The target is a Rieske domain-containing protein from a Gammaproteobacteria bacterium.

Target sequence: MTHILCKTSDIEDPGSKSFELKIKRKAQQIFVVHKEGEFFAYYNNCPHTRATLEWQEDQFLDLDKALIQCATHDALFLIDSGECIAGPCVGESLQSLPLIIDSGQIVLNL

Starting minibinder sequence: GMNYAEAFAKLSPAERRQALQTEQQAFEEIRRYARELLAEYMYYRSKGDKRGMARVIREYRRAQRTLRVVDHKIRLLQ

Folding the sequences together gives this model.
Amino acid sequence: MTHILCKTSDIEDPGSKSFELKIKRKAQQIFVVHKEGEFFAYYNNCPHTRATLEWQEDQFLDLDKALIQCATHDALFLIDSGECIAGPCVGESLQSLPLIIDSGQIVLNL
Amino acid sequence: GMNYAEAFAKLSPAERRQALQTEQQAFEEIRRYARELLAEYMYYRSKGDKRGMARVIREYRRAQRTLRVVDHKIRLLQ
């Protein structure tokens, strides 16, 4: 199943954006991070609490815009792998989602 | 307690522009330092040096707190 999310130009570099989709017949919140010309997608739930990560709409990055930051317990995650490197869920990871870029569009490829 | 909003309200337009430029430069310097810390983290991780990793994370958190203060000042000066 494929979902067209948005154009590559709709997410600043660096930047992030959330989406709500039906995946396996369930409403799911996901987010996409744009960094240095690359895009990474994850489910929007923190491994520790399963809460959504953003403190404000579409804001998933720390102020340095180098790491993904969860608002609940300030967990920090690597952008390119989703690995938790600080906070209560070190050793766990965000669940990644496969993306492709097709004609300037970001497509979730499930 | 520092009250930046009150302090900045007293600035002339020229002083406000200079303060904004100063804070923007500080923000970028701290960001570069924070990025060097992340590179250092990846090095220690590649070596399995957990003490080095933890130390760098503490320093990165300190840099984040400084960035929040500087970002707050920038928003007030804009």

All structures here are computed, and the effect of each mutation is inferred from those predictions rather than measured.

Round 1 changes the binder from L to A at position 38 and M to R at position 42, where helix 2 rests on target L67 and L78. The predicted effect on binding is strongly negative, so the starting design remains the reference. No reliable binding mode emerges, perhaps because two hydrophobic contacts are disturbed at once.

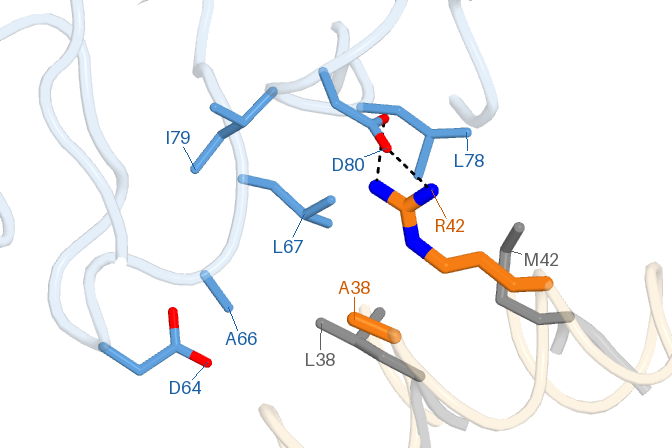
L to A at position 38 and M to R at position 42, with old side chains gray, new ones orange and target residues, including L67 and L78, blue. In every panel, a dashed line is a polar contact in that particular model; the discussion ignores those that don't recur across predictions.

Round 2 makes R to E at position 45, which pairs with target E83, and Y to R at position 60, on helix 3, which hydrogen-bonds to target D62 and D64. Predicted affinity drops sharply. The binder has no convincing placement; repulsion between its E45 and target E83 may contribute.

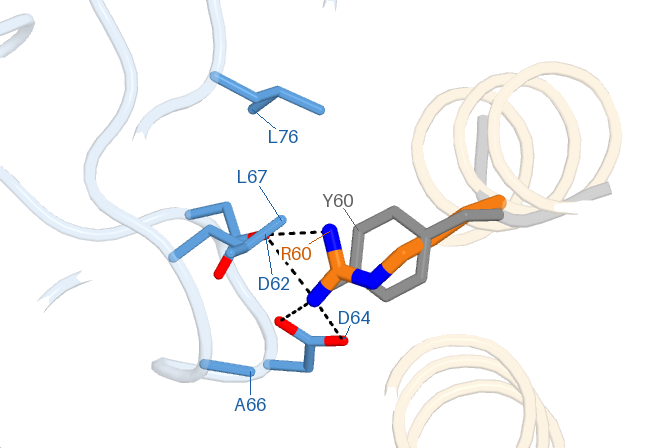
Y to R at position 60, near target D62 and D64.

Round 3 combines Y to F at position 41, R to A at position 61 and Q to I at position 64. The tyrosine touches target I85, while the arginine hydrogen-bonds to the target's D74 backbone and the glutamine to its D62 and Q69. What follows for modelled binding is severe impairment. The complex is too uncertain to show why.

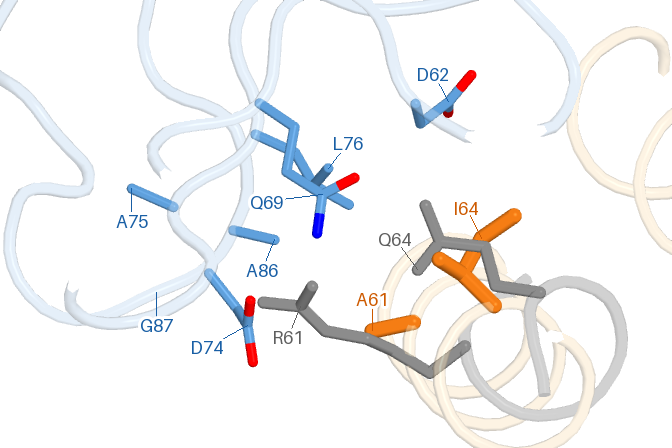
R to A at position 61 and Q to I at position 64, near target D62, Q69 and D74.

Round 4 makes L to K at position 38, I to L at position 57 and H to R at position 72. The first two touch target L67 and I85 respectively; the histidine has no regular partner. This sequence is expected to bind far more loosely. Its placement is unresolved, plausibly because lysine brings charge into a hydrophobic contact.

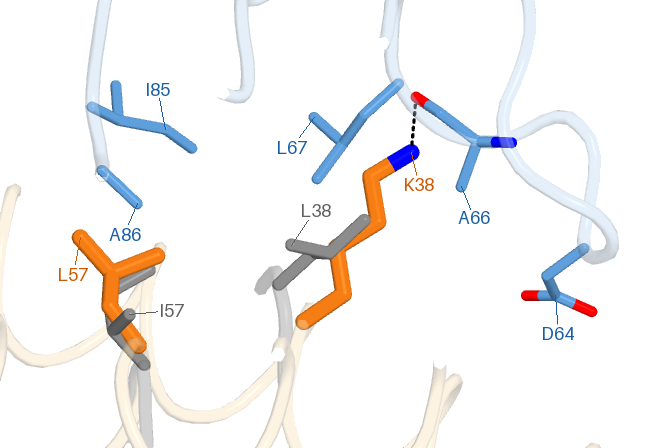
L to K at position 38 and I to L at position 57, near target L67 and I85.

Round 5 makes R to K at position 45, the partner of target E83, and Y to P at position 60, the partner of target D62 and D64. The computed effect is strongly negative. No dependable complex forms, and proline probably disrupts helix 3.

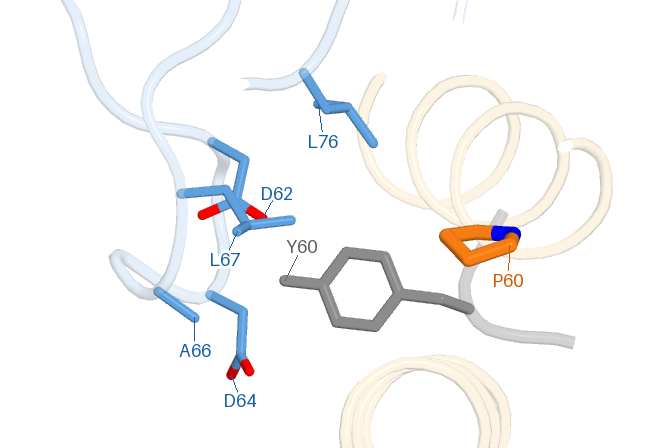
Y to P at position 60, near target D62 and D64.

Round 6 makes R to M at position 31 and Y to Q at position 60, both of which hydrogen-bond to target D64. Predicted affinity goes down. The binder sits differently, with M31 against target D74 and G87 and Q60 against target I85, A86 and V90, suggesting that the old polar contacts helped set its orientation.

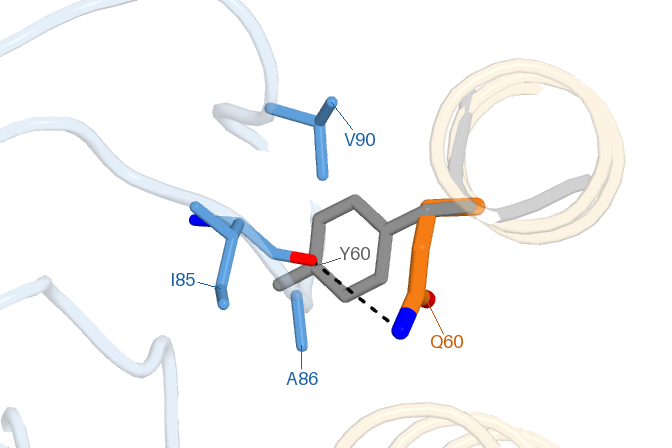
Y to Q at position 60, near target I85, A86 and V90, with the old binder superposed on the new pose.

Round 7 combines V to A at position 56, Y to K at position 60 and D to F at position 71. The valine has no lasting contact, the tyrosine meets target D62, D64, L67 and L76, and the aspartate lies against target L63. Modelled binding is enhanced, and this becomes the reference. Binder K60 forms salt bridges to target D62 and D64, while binder R31 and R35 lose theirs. Binder F71 covers target W55 and L63, and binder R68 now pairs with target D74. Both charge pairing and hydrophobic burial could explain the gain.

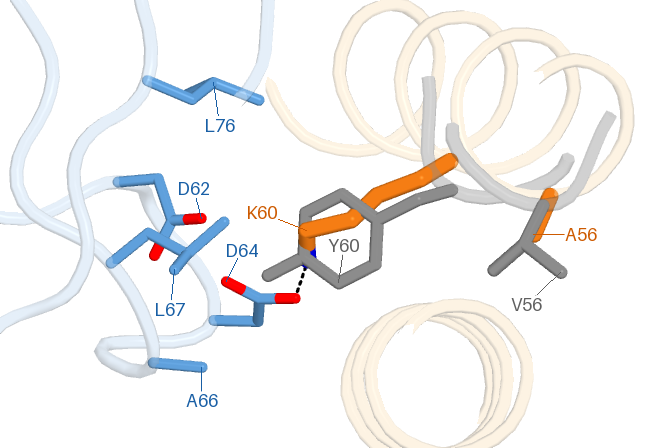
Y to K at position 60 and V to A at position 56, with target D62, D64 and L67.

Round 8 makes E to R at position 36, which has no stable partner, and Q to N at position 64, which hydrogen-bonds to target D62. The sequence is predicted to bind more tightly, and both mutations carry forward. Binder N64 keeps the bond and also nestles against target D62, while binder I57 regains target I85. The shorter amide may fit better, though the added positive charge could also suit this acidic surface.

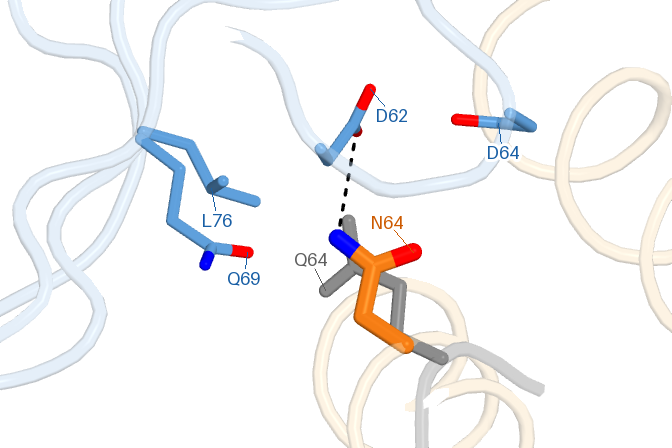
Q to N at position 64, near target D62 and Q69.

Round 9 makes R to Y at position 35, Y to S at position 41 and N to E at position 64, which contact target D64, I85 and D62 respectively. The expected effect on binding is strongly negative. No clear docking remains; an acid beside target D62 and the loss of an aromatic ring are both plausible causes.

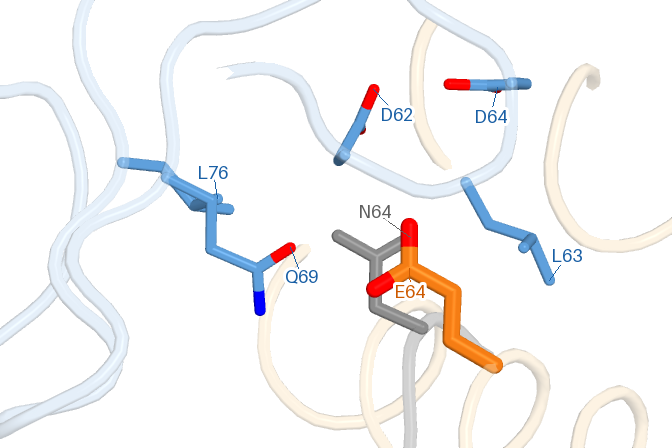
N to E at position 64, near target D62 and D64.

Round 10 makes R to H at position 31, A to N at position 34 and R to H at position 45. The first leans on target D64, the second grazes it, and the third pairs with target E83. Predicted affinity falls steeply. The geometry is uncertain, but histidine, short and mostly neutral, is unlikely to preserve the salt bridge.

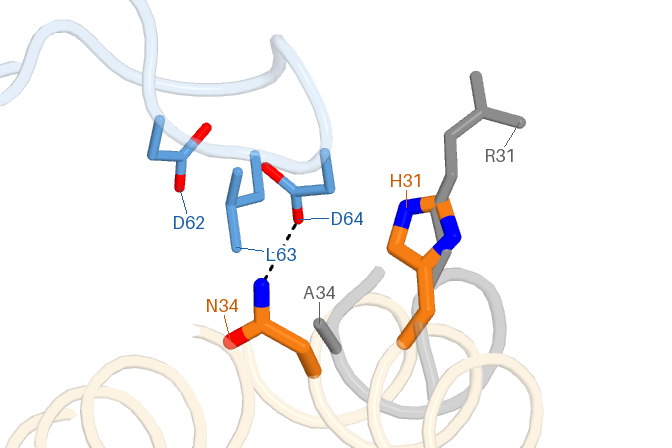
R to H at position 31 and A to N at position 34, near target D64.

Round 11 combines R to A at position 45, K to A at position 60 and L to F at position 67. The basic residues bridge to target E83, D62 and D64, and the leucine touches target L63. Severe impairment of binding is predicted. The binder finds no definite seat, probably because alanines cannot supply those bridges.

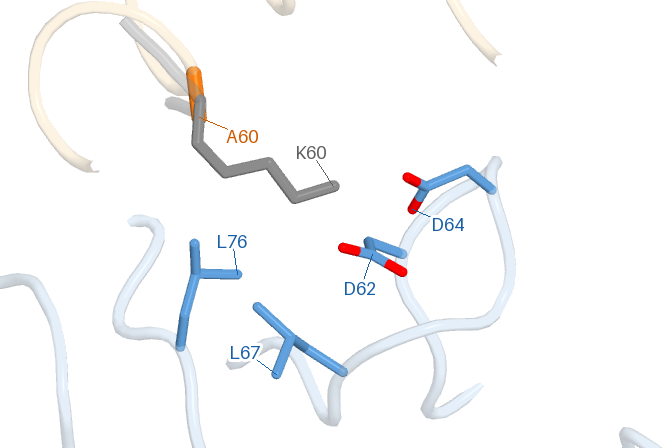
K to A at position 60, near target D62 and D64, with the variant superposed on the earlier pose.

Round 12 makes R to Y at position 61, which hydrogen-bonds to the backbone of target H73 and D74, and R to H at position 75, which brushes target Q56. This sequence is computed to bind more loosely. Binder Y61 keeps the bond to target H73 but only leans on D74. The ring may fit poorly, or losing two positive charges may matter.

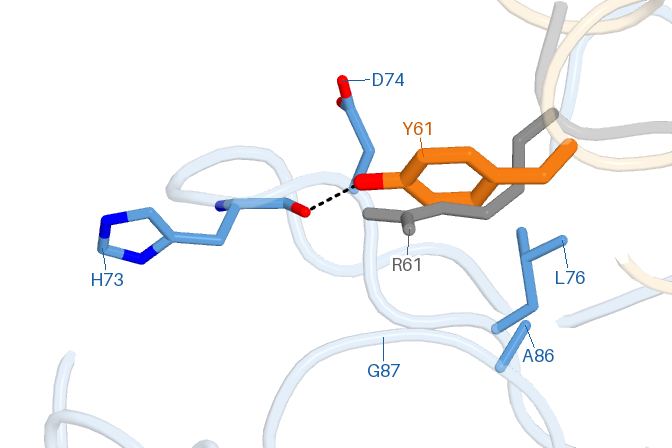
R to Y at position 61, near target H73 and D74.

Round 13 makes K to Y at position 60, which bridges target D62 and D64, and F to H at position 71, which covers target W55 and L63. The predicted effect is strongly negative. Tyrosine recovers its original contacts, and histidine reaches only target L63. This suggests that the lysine, the phenylalanine or both drove the gain in round 7.

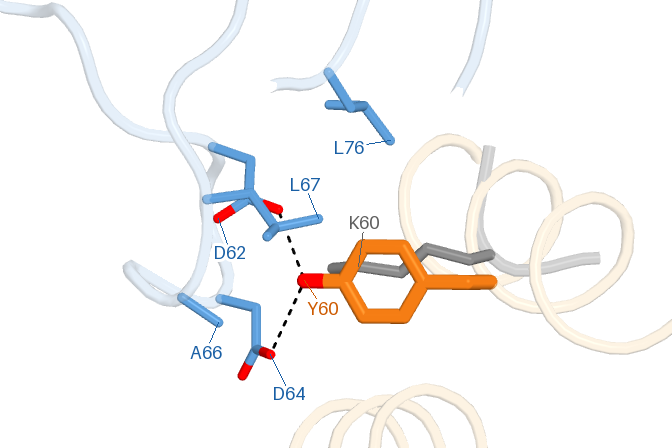
K to Y at position 60, near target D62, D64 and L76.

Round 14 makes R to K at position 45, paired with target E83, and L to Y at position 67, against target L63. Modelled affinity goes down sharply. Tyrosine still touches target L63, but binder F27 loses it, and lysine merely skims target L78. The missing salt bridge suggests that arginine's reach matters as well as its charge.

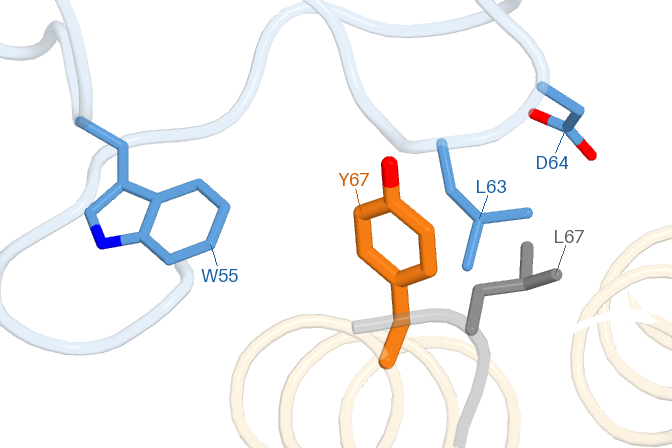
L to Y at position 67, near target W55 and L63.

Round 15 makes I to F at position 57, against target I85 and A86, and F to Y at position 71, against target W55 and L63. What follows is a large predicted impairment. Tyrosine keeps both partners, but the binder shifts, placing F57 on target D74, A86 and G87 and breaking its K60 bridge to target D64. Extra bulk at position 57 is a likely cause.

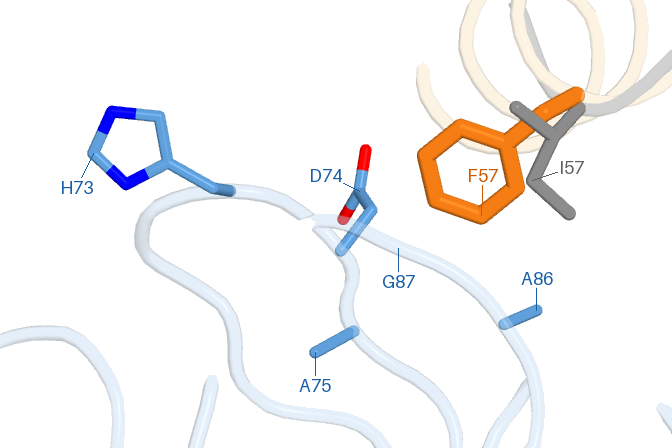
I to F at position 57, near target D74, A86 and G87, with the old binder superposed on the new pose.

Round 16 combines M to A at position 2, R to K at position 31 and R to V at position 61. The methionine, on helix 1, has no consistent contact; the first arginine touches target D64, and the second target H73, D74 and A86. The sequence is predicted to bind more tightly and becomes the reference. Lysine stays on target D64, while valine only grazes target L76 and A86. The backbone hydrogen bonds from position 61 appear dispensable, but the contacts do not explain the gain.

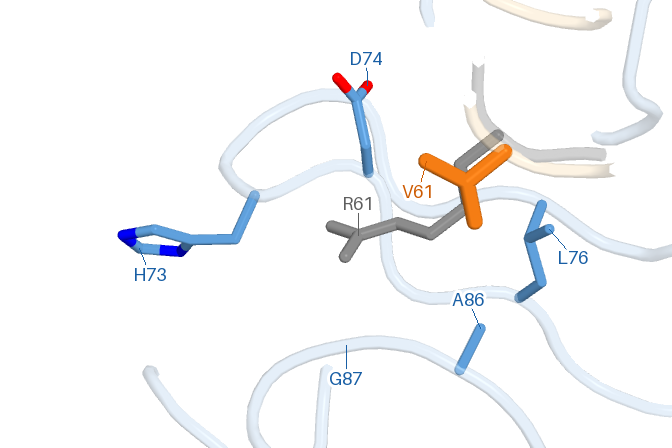
R to V at position 61, near target D74, L76 and A86.

Round 17 makes Y to F at position 41, against target I85, and K to V at position 60, which bridges target D62 and D64. The computed effect on binding is strongly negative. Phenylalanine keeps its contact, whereas valine scarcely reaches target L67, so the lost salt bridges are the likelier cause.

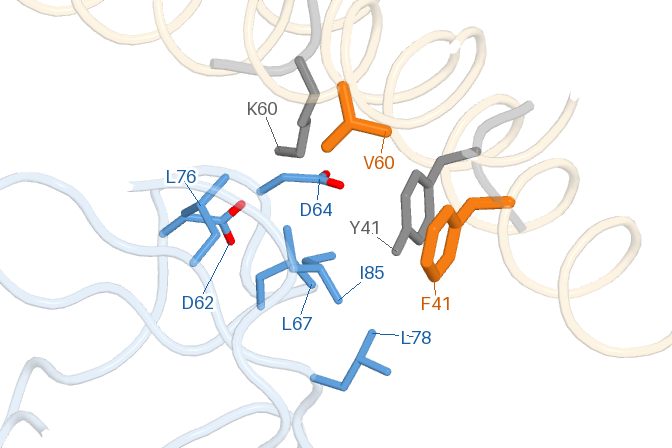
K to V at position 60 and Y to F at position 41, near target D62, D64 and I85.

The best design is that of round 16, which also carries the mutations of rounds 7 and 8. Its interface is confidently modelled, and its predicted binding is far better than at the start.

Final sequence: GANYAEAFAKLSPAERRQALQTEQQAFEEIKRYARRLLAEYMYYRSKGDKRGMARAIREKVRANRTLRVVFHKIRLLQ

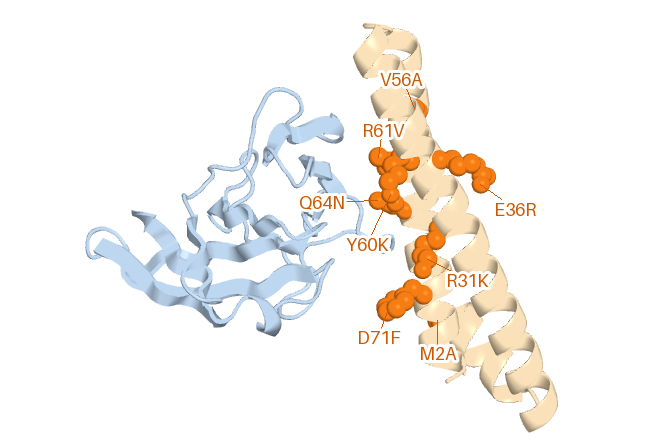
The final complex, with the target pale blue, the binder pale orange and side chains that differ from the start as orange spheres.

The predictions favor a binder that meets the target's acids with positive charge and covers the hydrophobic residues beside them, although no mutation was tried alone. For the polar contacts, they prefer lysine at position 60 for target D62 and D64, arginine at 45 for target E83, and a small neutral amide at 64 for target D62. Binder R68, never varied, adds a bridge to target D74.

For packing, they favor phenylalanine at 71 and leucine at 67, which join binder F27 around target L63. Binder L38 covers target L67, and binder Y41 and I57 cover target I85. Position 61 tolerates valine and need not hydrogen-bond. The predictions argue against replacing binder R45 or K60, putting acids opposite the target's acids, introducing proline into helix 3, shrinking or charging position 38, and placing aromatic rings at positions 57 or 67.